User: The target is an NAD-dependent epimerase/dehydratase from Cyanobacteriota.

Target sequence: MTAALILVAGATGGVGQLAVAKALEKGFTVRVLTRQADKAKQMFGDRVEIAVGDIRQPNTLPAAVQNVTHIICCTGTTAFPSAKWDFQNFFSAQNSPQQVDAVGVKNLVAAAPQDLQRFVFVSSCGVLRKKQFPFSILNAFGVLDAKQEGEEAIATSGLPYTIIRPGRLIDSPYTSYDLNTLLKATTDGKLAVVVGTGDTLVGDTSRIDVATACVECISDPVTVNKTFEIVNSGARPEITDWEALFAQLN

Starting binder: SYMSKLSEEDRKELRELRNKLIDLIKKNASDKEKQEMLKEIVEFLVERLKDPEIALKIVDELYEEASKKYGPKKLKAYFETLEDGIEDYYSN

Structure prediction before any mutation:
């Protein structure tokens, strides 16, 4: 059996740091792709490999993806580009949704090993509903457009993939995160996990449930080449049955 | 009240910015104009507050005030966008 090595992009972001914690809890070896090695070291200690790189910079990616068997891409896209964005000049901001979730994701797909076992991408509900209120406001700076471009790059890449479309992310961001804190994060008081297809679901989604889904789908062959929504709704069982949830995608 | 984490002058200015956003919503201004106002409110908060959780709670309070005074119609999505902007600023 080939030893799994999971690369997490966006690992210091809200979903990404929880995905690292969940992957480690499951016994996976984790490498994080980060622009900020010191922040990643503070958050995860020696429990992860750190690859310094930037998905917007293709030349930093070959070293980062070396020997990787799985990728979890949790890159965050802001509705607000940098504070210095100037609408009158027609130039995109360097950290714009287009640069991060479209161009950056394309670069990561291109750099991925040809024998990658799964590319997991955190997208968004509303990718196919961009002209409808309220998604049209949320997409004012192109965040849903960029997510859709990232999805298309992944879906046409030939890599085995899973695309997860959460609703509006909830649970307060874990602003003083370390691995011990992340491992203790719970969905206490949150609603159950519900999956859907076709970009039809609406609702909120716990960042913890999104991160757990990213890790759980790696081991579940039903999720290969599937795109689905995940939202919280209904009474939450004591234990979430991910196998049963994913079985609905057949 | 989490608004008390801002000075009295800053609270007054923040409410003026919120009211300007609401005026843009009511007169059906362009999405670009409304988004620029959302950006200005996010910038105002992150420049004055170090703790994003406090900033998020202030947005919640600002939303509740606005909903009572102007009705909740369509306001929720705009205030959720403010919250998203604050979270994204901290994550970068």
């Amino acid at each position: 059996m080939t030893a799994a090595l999971i690369l997490v992009a966006g690992a210091t972001g809200g979903v990404g740091q929880l995905a690292v914690a969940k992957a480690l809890e499951k016994g996976f070896t984790v490498r994080v792709l980060t622009r900020q090695a010191d922040k990643a070291k503070q958050m995860f200690g020696d429990r992860v490999e750190i690859a310094v790189g930037d998905i917007r910079q293709p030349n930093t990616l070959p070293a980062a993806v070396q020997n990787v068997t799985h990728i979890i891409c949790c890159t965050g896209t802001t509705a607000f580009p940098s504070a210095k964005w100037d609408f009158q000049n027609f130039f995109s901001a360097q950290n714009s949704p287009q640069q991060v979730d479209a161009v950056g994701v394309k670069n990561l797909v291109a750099a991925a090993p040809q024998d990658l076992q799964r590319f997991v991408f955190v997208s968004s509900c509303g990718v196919l509903r961009k002209k409808q209120f309220p998604f049209s406001i949320l997409n004012a700076f192109g965040v849903l457009d960029a997510k859709q471009e990232g999805e298309e790059a992944i879906a046409t890449s030939g890599l085995p993939y899973t695309i997860i479309r959460p609703g509006r992310l909830i649970d307060s961001p874990y602003t003083s995160y370390d691995l011990n804190t992340l491992l203790k994060a719970t969905t206490d008081g949150k609603l159950a996990v519900v999956v859907g297809t076709g970009d039809t679901l609406v609702g909120d989604t716990s960042r913890i449930d999104v991160a757990t889904a990213c890790v759980e789908c790696i081991s579940d062959p039903v999720t290969v080449n599937k795109t689905f929504e995940i939202v919280n709704s209904g009474a939450r069982p004591e234990i979430t049955d991910w196998e049963a949830l994913f079985a609905q995608l057949n | 009240s989490y608004m008390s984490k801002l000075s009295e002058e800053d609270r007054k200015e923040l409410r003026e910015l919120r009211n300007k956003l609401i005026d843009l919503i009511k007169k059906n201004a362009s999405d670009k104009e409304k988004q620029e106002m959302l950006k200005e409110i996010v910038e105002f908060l992150v420049e004055r507050l170090k703790d994003p959780e406090i900033a998020l709670k202030i947005v919640d309070e600002l939303y509740e005030e606005a909903s009572k005074k102007y009705g909740p119609k369509k306001l929720k999505a705009y205030f959720e966008t403010l919250e998203d902007g604050i979270e994204d600023y901290y994550s970068n």

Model: Every structure and binding call here comes from prediction rather than measurement.

User: Rate Glu43→Asp as a modification to the binder's binding.

Model: Neutral, most likely. Neither acid makes lasting contact with the target from this spot on the binder's second helix, so shortening the side chain probably has little to act on. The starting design remains the template.

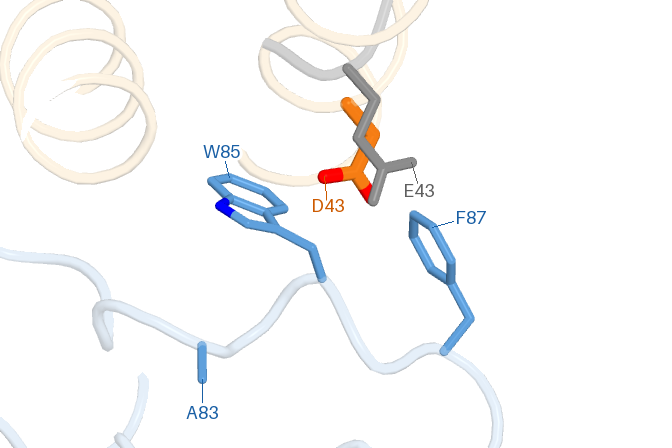
Binder Glu43→Asp with target Ala83, Trp85 and Phe87, showing the old side chain in gray, the new one in orange and target residues in blue. Here and below, any dashes link polar atoms that lie close in one sampled model; the text counts only contacts that most of the models share.

User: Characterise the effect of Lys32→Trp, Glu53→Tyr and Glu83→Trp together on binding to the target.

Model: Neutral: predicted binding is essentially unaltered. Binder positions 32 and 53 stay clear of the target before and after. On the fourth helix, Glu83 forms a salt bridge with target Arg168, which tryptophan only grazes. That bridge seems dispensable here, perhaps because binder Asp84 also pairs with the arginine. The template is unchanged.

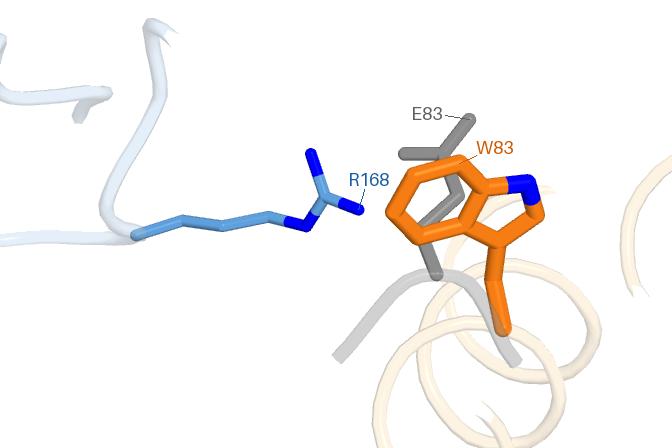
Binder Glu83→Trp with target Arg168.

User: Verdict on Gln35→Met with Lys74→Asn?

Model: Beneficial, by prediction. On the binder's second helix, Gln35 rests against target Ala140. With the binder settling into a different position, methionine also reaches target Phe80, Ile137 and Phe141. On the fourth helix, Asn74 lies against target Phe133 as the lysine does.

A flexible, nonpolar side chain suits that greasy patch better than an amide, so Met35 is the plausible contributor, though the swaps are not separated. Both enter the template.

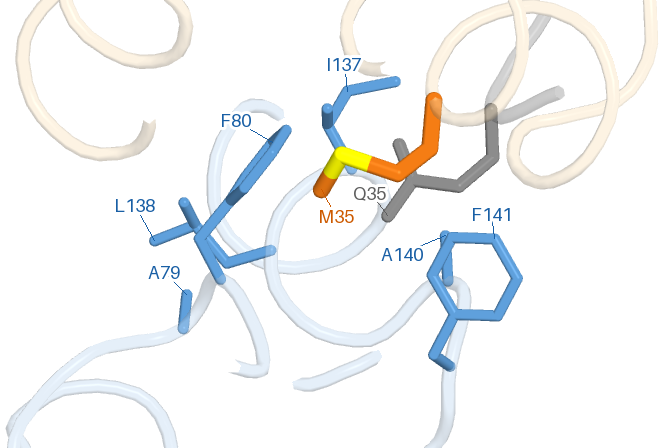
Binder Gln35→Met with target Phe80, Ile137, Leu138, Ala140 and Phe141.

User: Would ordering Thr81→Ile give me a better binder than I have now?

Model: Yes, a better binder is predicted. Thr81, on the binder's fourth helix, touches target Phe80. Isoleucine keeps that contact and extends to Ile137 and Leu138 on a target helix. It branches like threonine but is longer and has no hydroxyl, so it probably fills this hydrophobic space without burying a polar group. Ile81 joins the template.

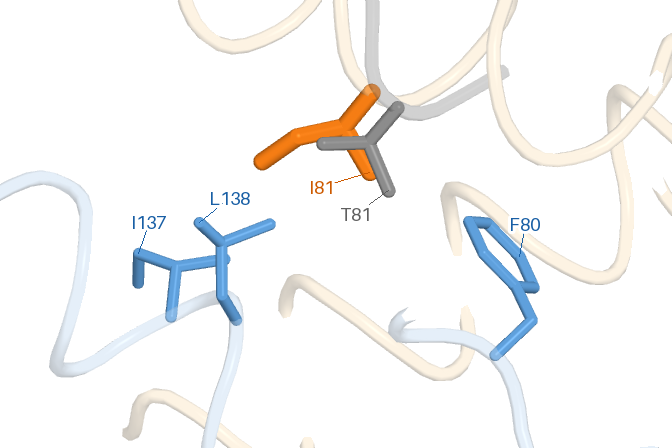
Binder Thr81→Ile with target Phe80, Ile137 and Leu138.

User: Rate the combination of Asp31→Gln, Glu80→Asp and Glu87→Val.

Model: Very harmful, most likely. Some contacts look attractive: binder Gln31 adds a hydrogen bond to target Ser136 and reaches Ala140, while binder Asp80 keeps the salt bridge to target Arg168 and adds a backbone hydrogen bond.

However, Val87 cannot form the glutamate's salt bridge with target Arg207, and binder Lys76 comes close to target Arg168, where the positive charges may repel. These changes do not clearly explain so large a drop, and no swap can be singled out. The template stands.

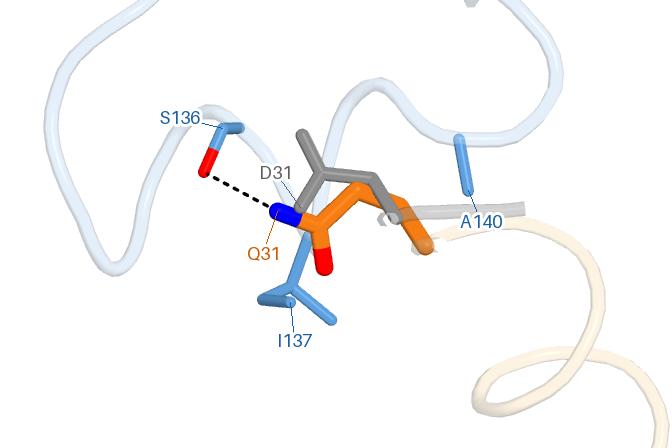
Binder Asp31→Gln with target Ser136, Ile137 and Ala140.

User: Characterise the effect of Leu38→Val.

Model: Unfavourable: binding is expected to suffer. Leu38, on the binder's second helix, sits against target Phe80, which the shorter valine scarcely reaches. Binder Val42 loses that ring too, and new contacts elsewhere apparently do not compensate. The likely lesson is that this site needs reach as well as hydrophobicity. The template keeps leucine.

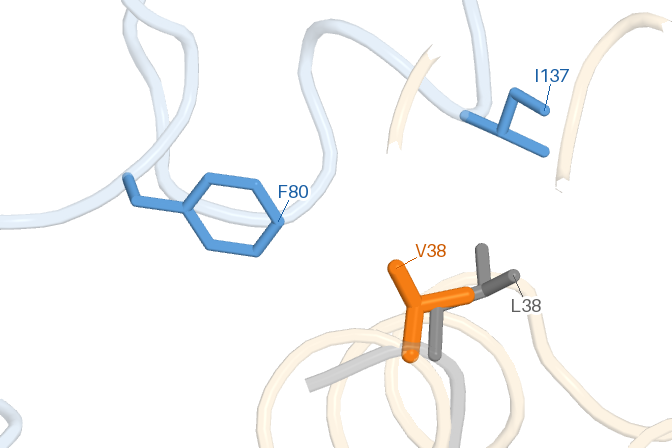
Binder Leu38→Val with target Phe80 and Ile137.

User: Verdict on Asp31→Pro with Pro52→Val?

Model: Beneficial, according to the model. Binder Asp31 touches target Ser136 and Ile137, whereas proline keeps only Ile137. On the third helix, Pro52 brushes target Tyr174, and valine makes no persistent contact. Meanwhile, binder Met35 gains target Leu138.

Proline removes a charge beside a hydrophobic patch and often fits near the start of a helix, which might help. The contacts alone do not settle which swap matters. Both are carried into the template.

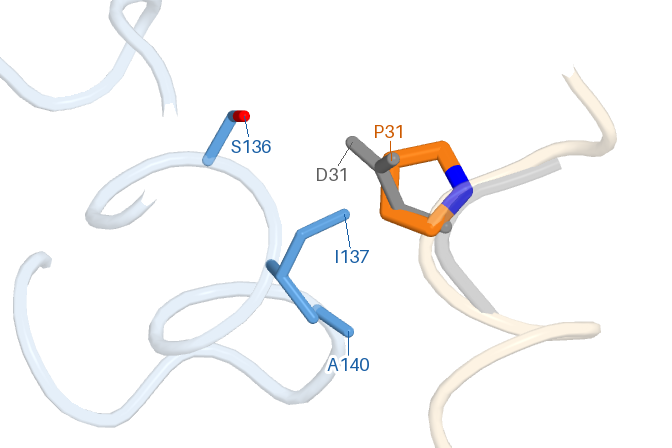
Binder Asp31→Pro with target Ser136, Ile137 and Ala140.

User: Would ordering Arg18→Val, Glu43→Asp and Ser91→Asn together give me a better binder?

Model: No, the prediction is an equivalent binder. Binder positions 18 and 43 do not engage the target in either form. At the end of the fourth helix, Ser91 hydrogen-bonds to target Lys84, while asparagine bonds to target Ser172 instead. Trading one polar partner for another plausibly comes out even. None of these enters the template.

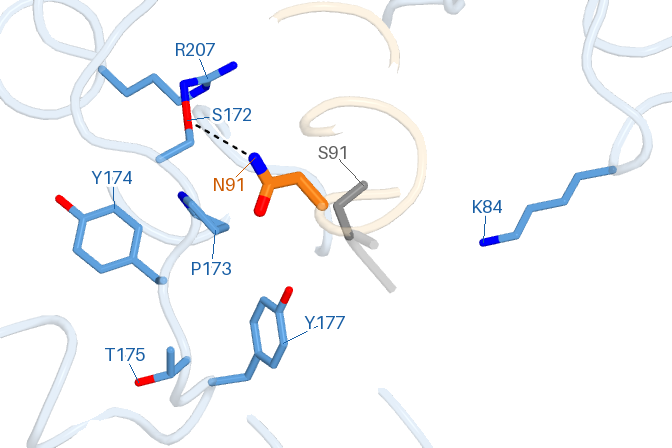
Binder Ser91→Asn with target Lys84, Ser172, Thr175 and Tyr177.

User: Rate Asn74→Val with Glu87→Asp.

Model: Severely harmful, most likely. In the template, binder Asn74 lies against target Phe133, and binder Glu87 pairs with target Arg207. This candidate cannot be placed on the target with confidence, so there are no new contacts to interpret. Valine is a poorer fit for helices than many residues and aspartate has less reach than glutamate, but either explanation is conjecture. The template stays.

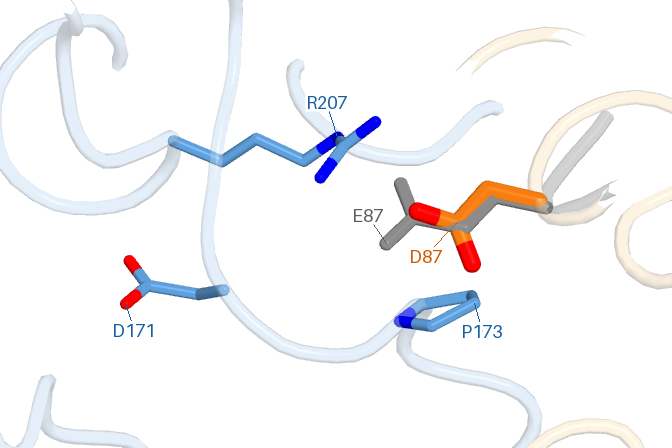
Binder Glu87→Asp, laid onto the template's pose, with target Asp171, Pro173 and Arg207.

User: Characterise the effect of Glu87→Thr alone.

Model: Neutral: modelled binding is about the same. Threonine gives up the salt bridge to target Arg207 and finds no regular partner. The bridge therefore seems to contribute little, as is common when charged groups can be satisfied by water. Its loss alone is unlikely to explain the large drops in the candidates carrying Val87 or Asp87. The template retains Glu87.

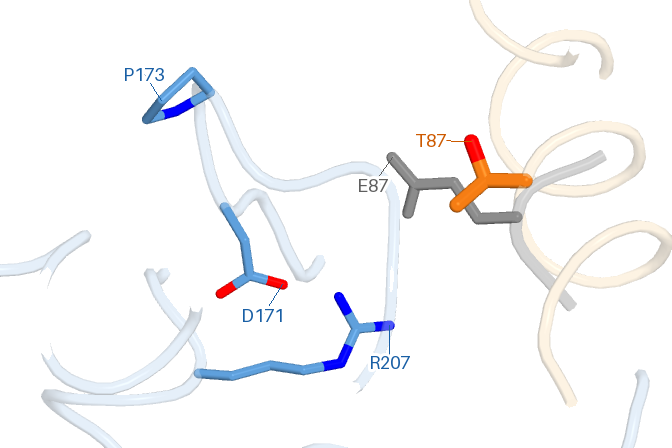
Binder Glu87→Thr with target Asp171, Pro173 and Arg207.

User: Verdict on Pro31→Asp with Lys39→Ala?

Model: Neutral, as predicted by the model. The restored binder Asp31 keeps target Ile137 and both touches and hydrogen-bonds to Ser136. On the same helix, Lys39 lies across target Phe80 and Pro81, while alanine holds only Phe80. A small gain may offset a small loss, or neither may matter much. Proline at binder position 31 does not look essential, though the template keeps it.

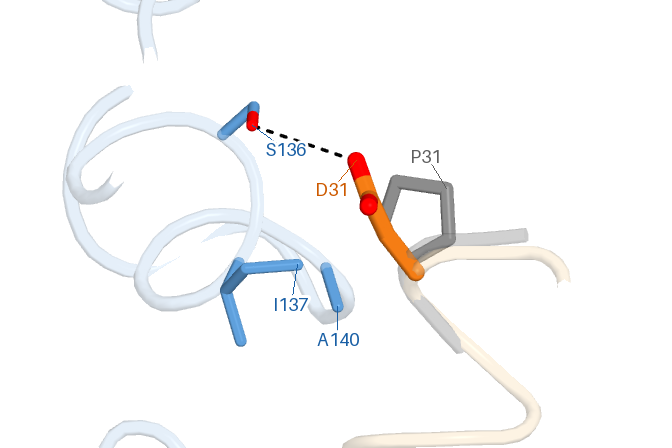
Binder Pro31→Asp with target Ser136, Ile137 and Ala140.

User: Would ordering Glu36→Thr, Glu87→Asp and Asn92→Ser together improve on what I have?

Model: No, expect an equivalent binder. Binder Thr36 only skims target Phe141, which the glutamate rests against. Asp87 drops the bridge to target Arg207. At the binder's tail, Ser92 replaces a hydrogen bond to target Lys39 with glancing contacts.

All of these interactions appear expendable. Since Asp87 is tolerated here, suspicion for the earlier drop moves toward Asn74→Val, although that swap is never seen alone. The template is unchanged.

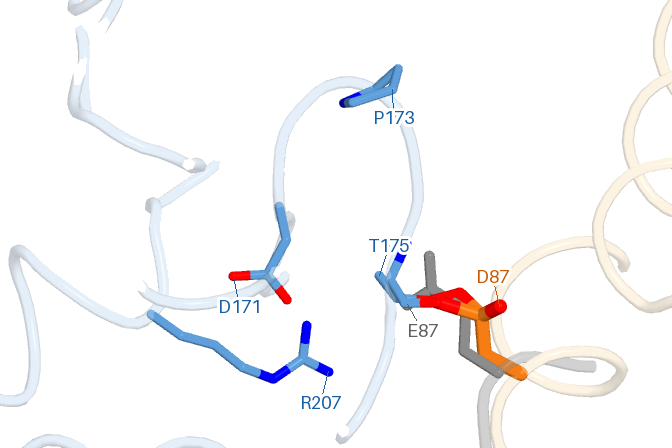
Binder Glu87→Asp with target Asp171, Pro173, Thr175 and Arg207.

User: Rate Lys39→Ala, Glu80→Ala and Asp88→Asn as a set.

Model: Harmful, most likely. Binder Ala39 again loses target Pro81. Ala80 still touches target Arg168 but cannot pair with its charge. Asn88 gives up the aspartate's contact with target Thr78 and backbone hydrogen bond to Lys84, leaving a faint touch on Arg207. The binder also moves, breaking its Asp84 bridge to target Arg168 and its Met35 contact with Leu138.

Ala39 is tolerated in an earlier candidate, so removing acids from the fourth helix is the likelier cause, though their shares are unknown. The template stands.

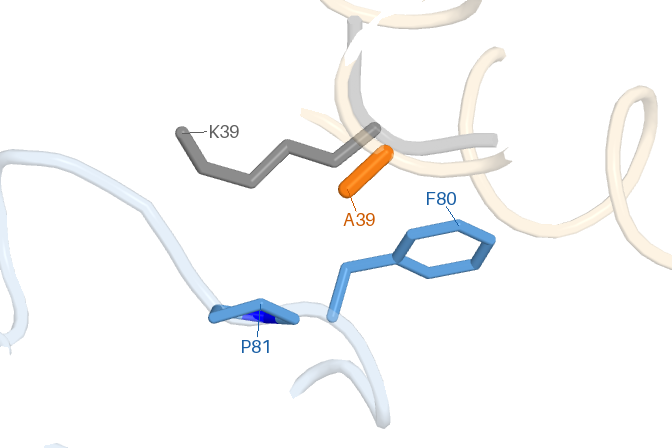
Binder Lys39→Ala with target Phe80 and Pro81.

User: Characterise the effect of Glu36→Lys, Glu87→Thr and Ser91→Asn together.

Model: Favourable: predicted binding improves. Binder Lys36 rests on target Phe141, as the glutamate does. The binder repositions, and Thr87 leaves target Arg207 to sit against Thr175 and Tyr177. Asn91 trades the serine's bonds to target Lys84 for hydrogen bonds to the backbone of Thr175 and Tyr177, also touching Ser176. Binder Leu56 reaches target Thr175 as well.

Thr87 alone is neutral, as is an earlier candidate containing Asn91. They may cooperate to engage this loop, whose backbone suits an amide partner, or Lys36 may encourage the new placement. All three enter the template.

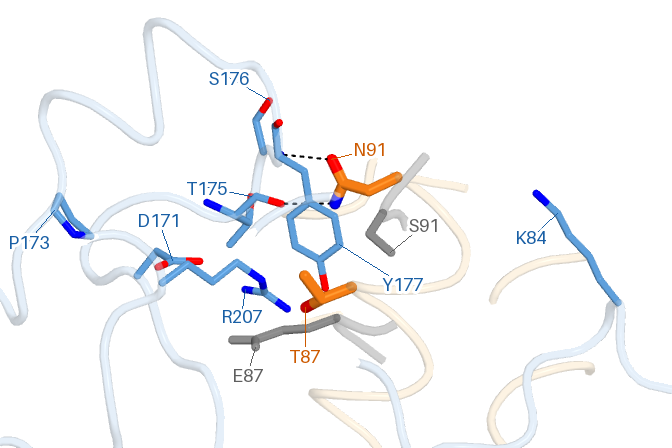
Binder Ser91→Asn and Glu87→Thr with target Lys84, Thr175, Ser176, Tyr177 and Arg207.

User: Which design is best overall?

Model: That last candidate, which is predicted to bind far better than the start, with a confidently modelled interface. It carries Asp31→Pro, Gln35→Met, Glu36→Lys, Pro52→Val, Lys74→Asn, Thr81→Ile, Glu87→Thr and Ser91→Asn.

Final binder: SYMSKLSEEDRKELRELRNKLIDLIKKNASPKEKMKMLKEIVEFLVERLKDVEIALKIVDELYEEASKKYGPKNLKAYFEILEDGITDYYNN

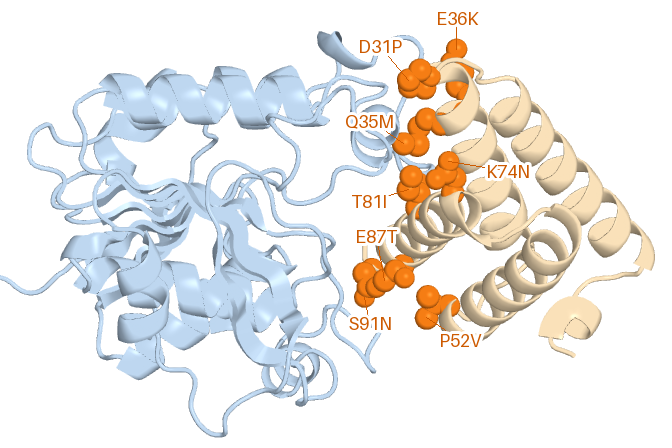
The final complex, with the target in pale blue, the binder in pale orange and side chains that differ from the start as orange spheres.

User: What does this target want from a binder?

Model: The predictions chiefly favor nonpolar coverage of target Phe80, Ile137, Leu138, Ala140 and Phe141. Binder Ile81 has the clearest support, alongside a long, flexible Met35 and leucine rather than valine at 38. Binder Asn74, Ala77 and Tyr78 cover the neighbouring target Phe133.

They also favor acids facing target Arg168, supplied by binder Glu80, Asp84 and the more dispensable Glu83, with Asp88 kept beside target Thr78. For the target loop from Thr175 to Tyr177, they favor compact polar residues, binder Thr87 and Asn91, in combination with Lys36. The salt bridge to target Arg207 appears optional.

They argue against shortening the side chain at binder position 38, removing several acids from the fourth helix at once and, more tentatively, placing valine at 74. The candidates combining Gln31, Asp80 and Val87, or Val74 and Asp87, fare worst in the predictions, so those combinations are best avoided.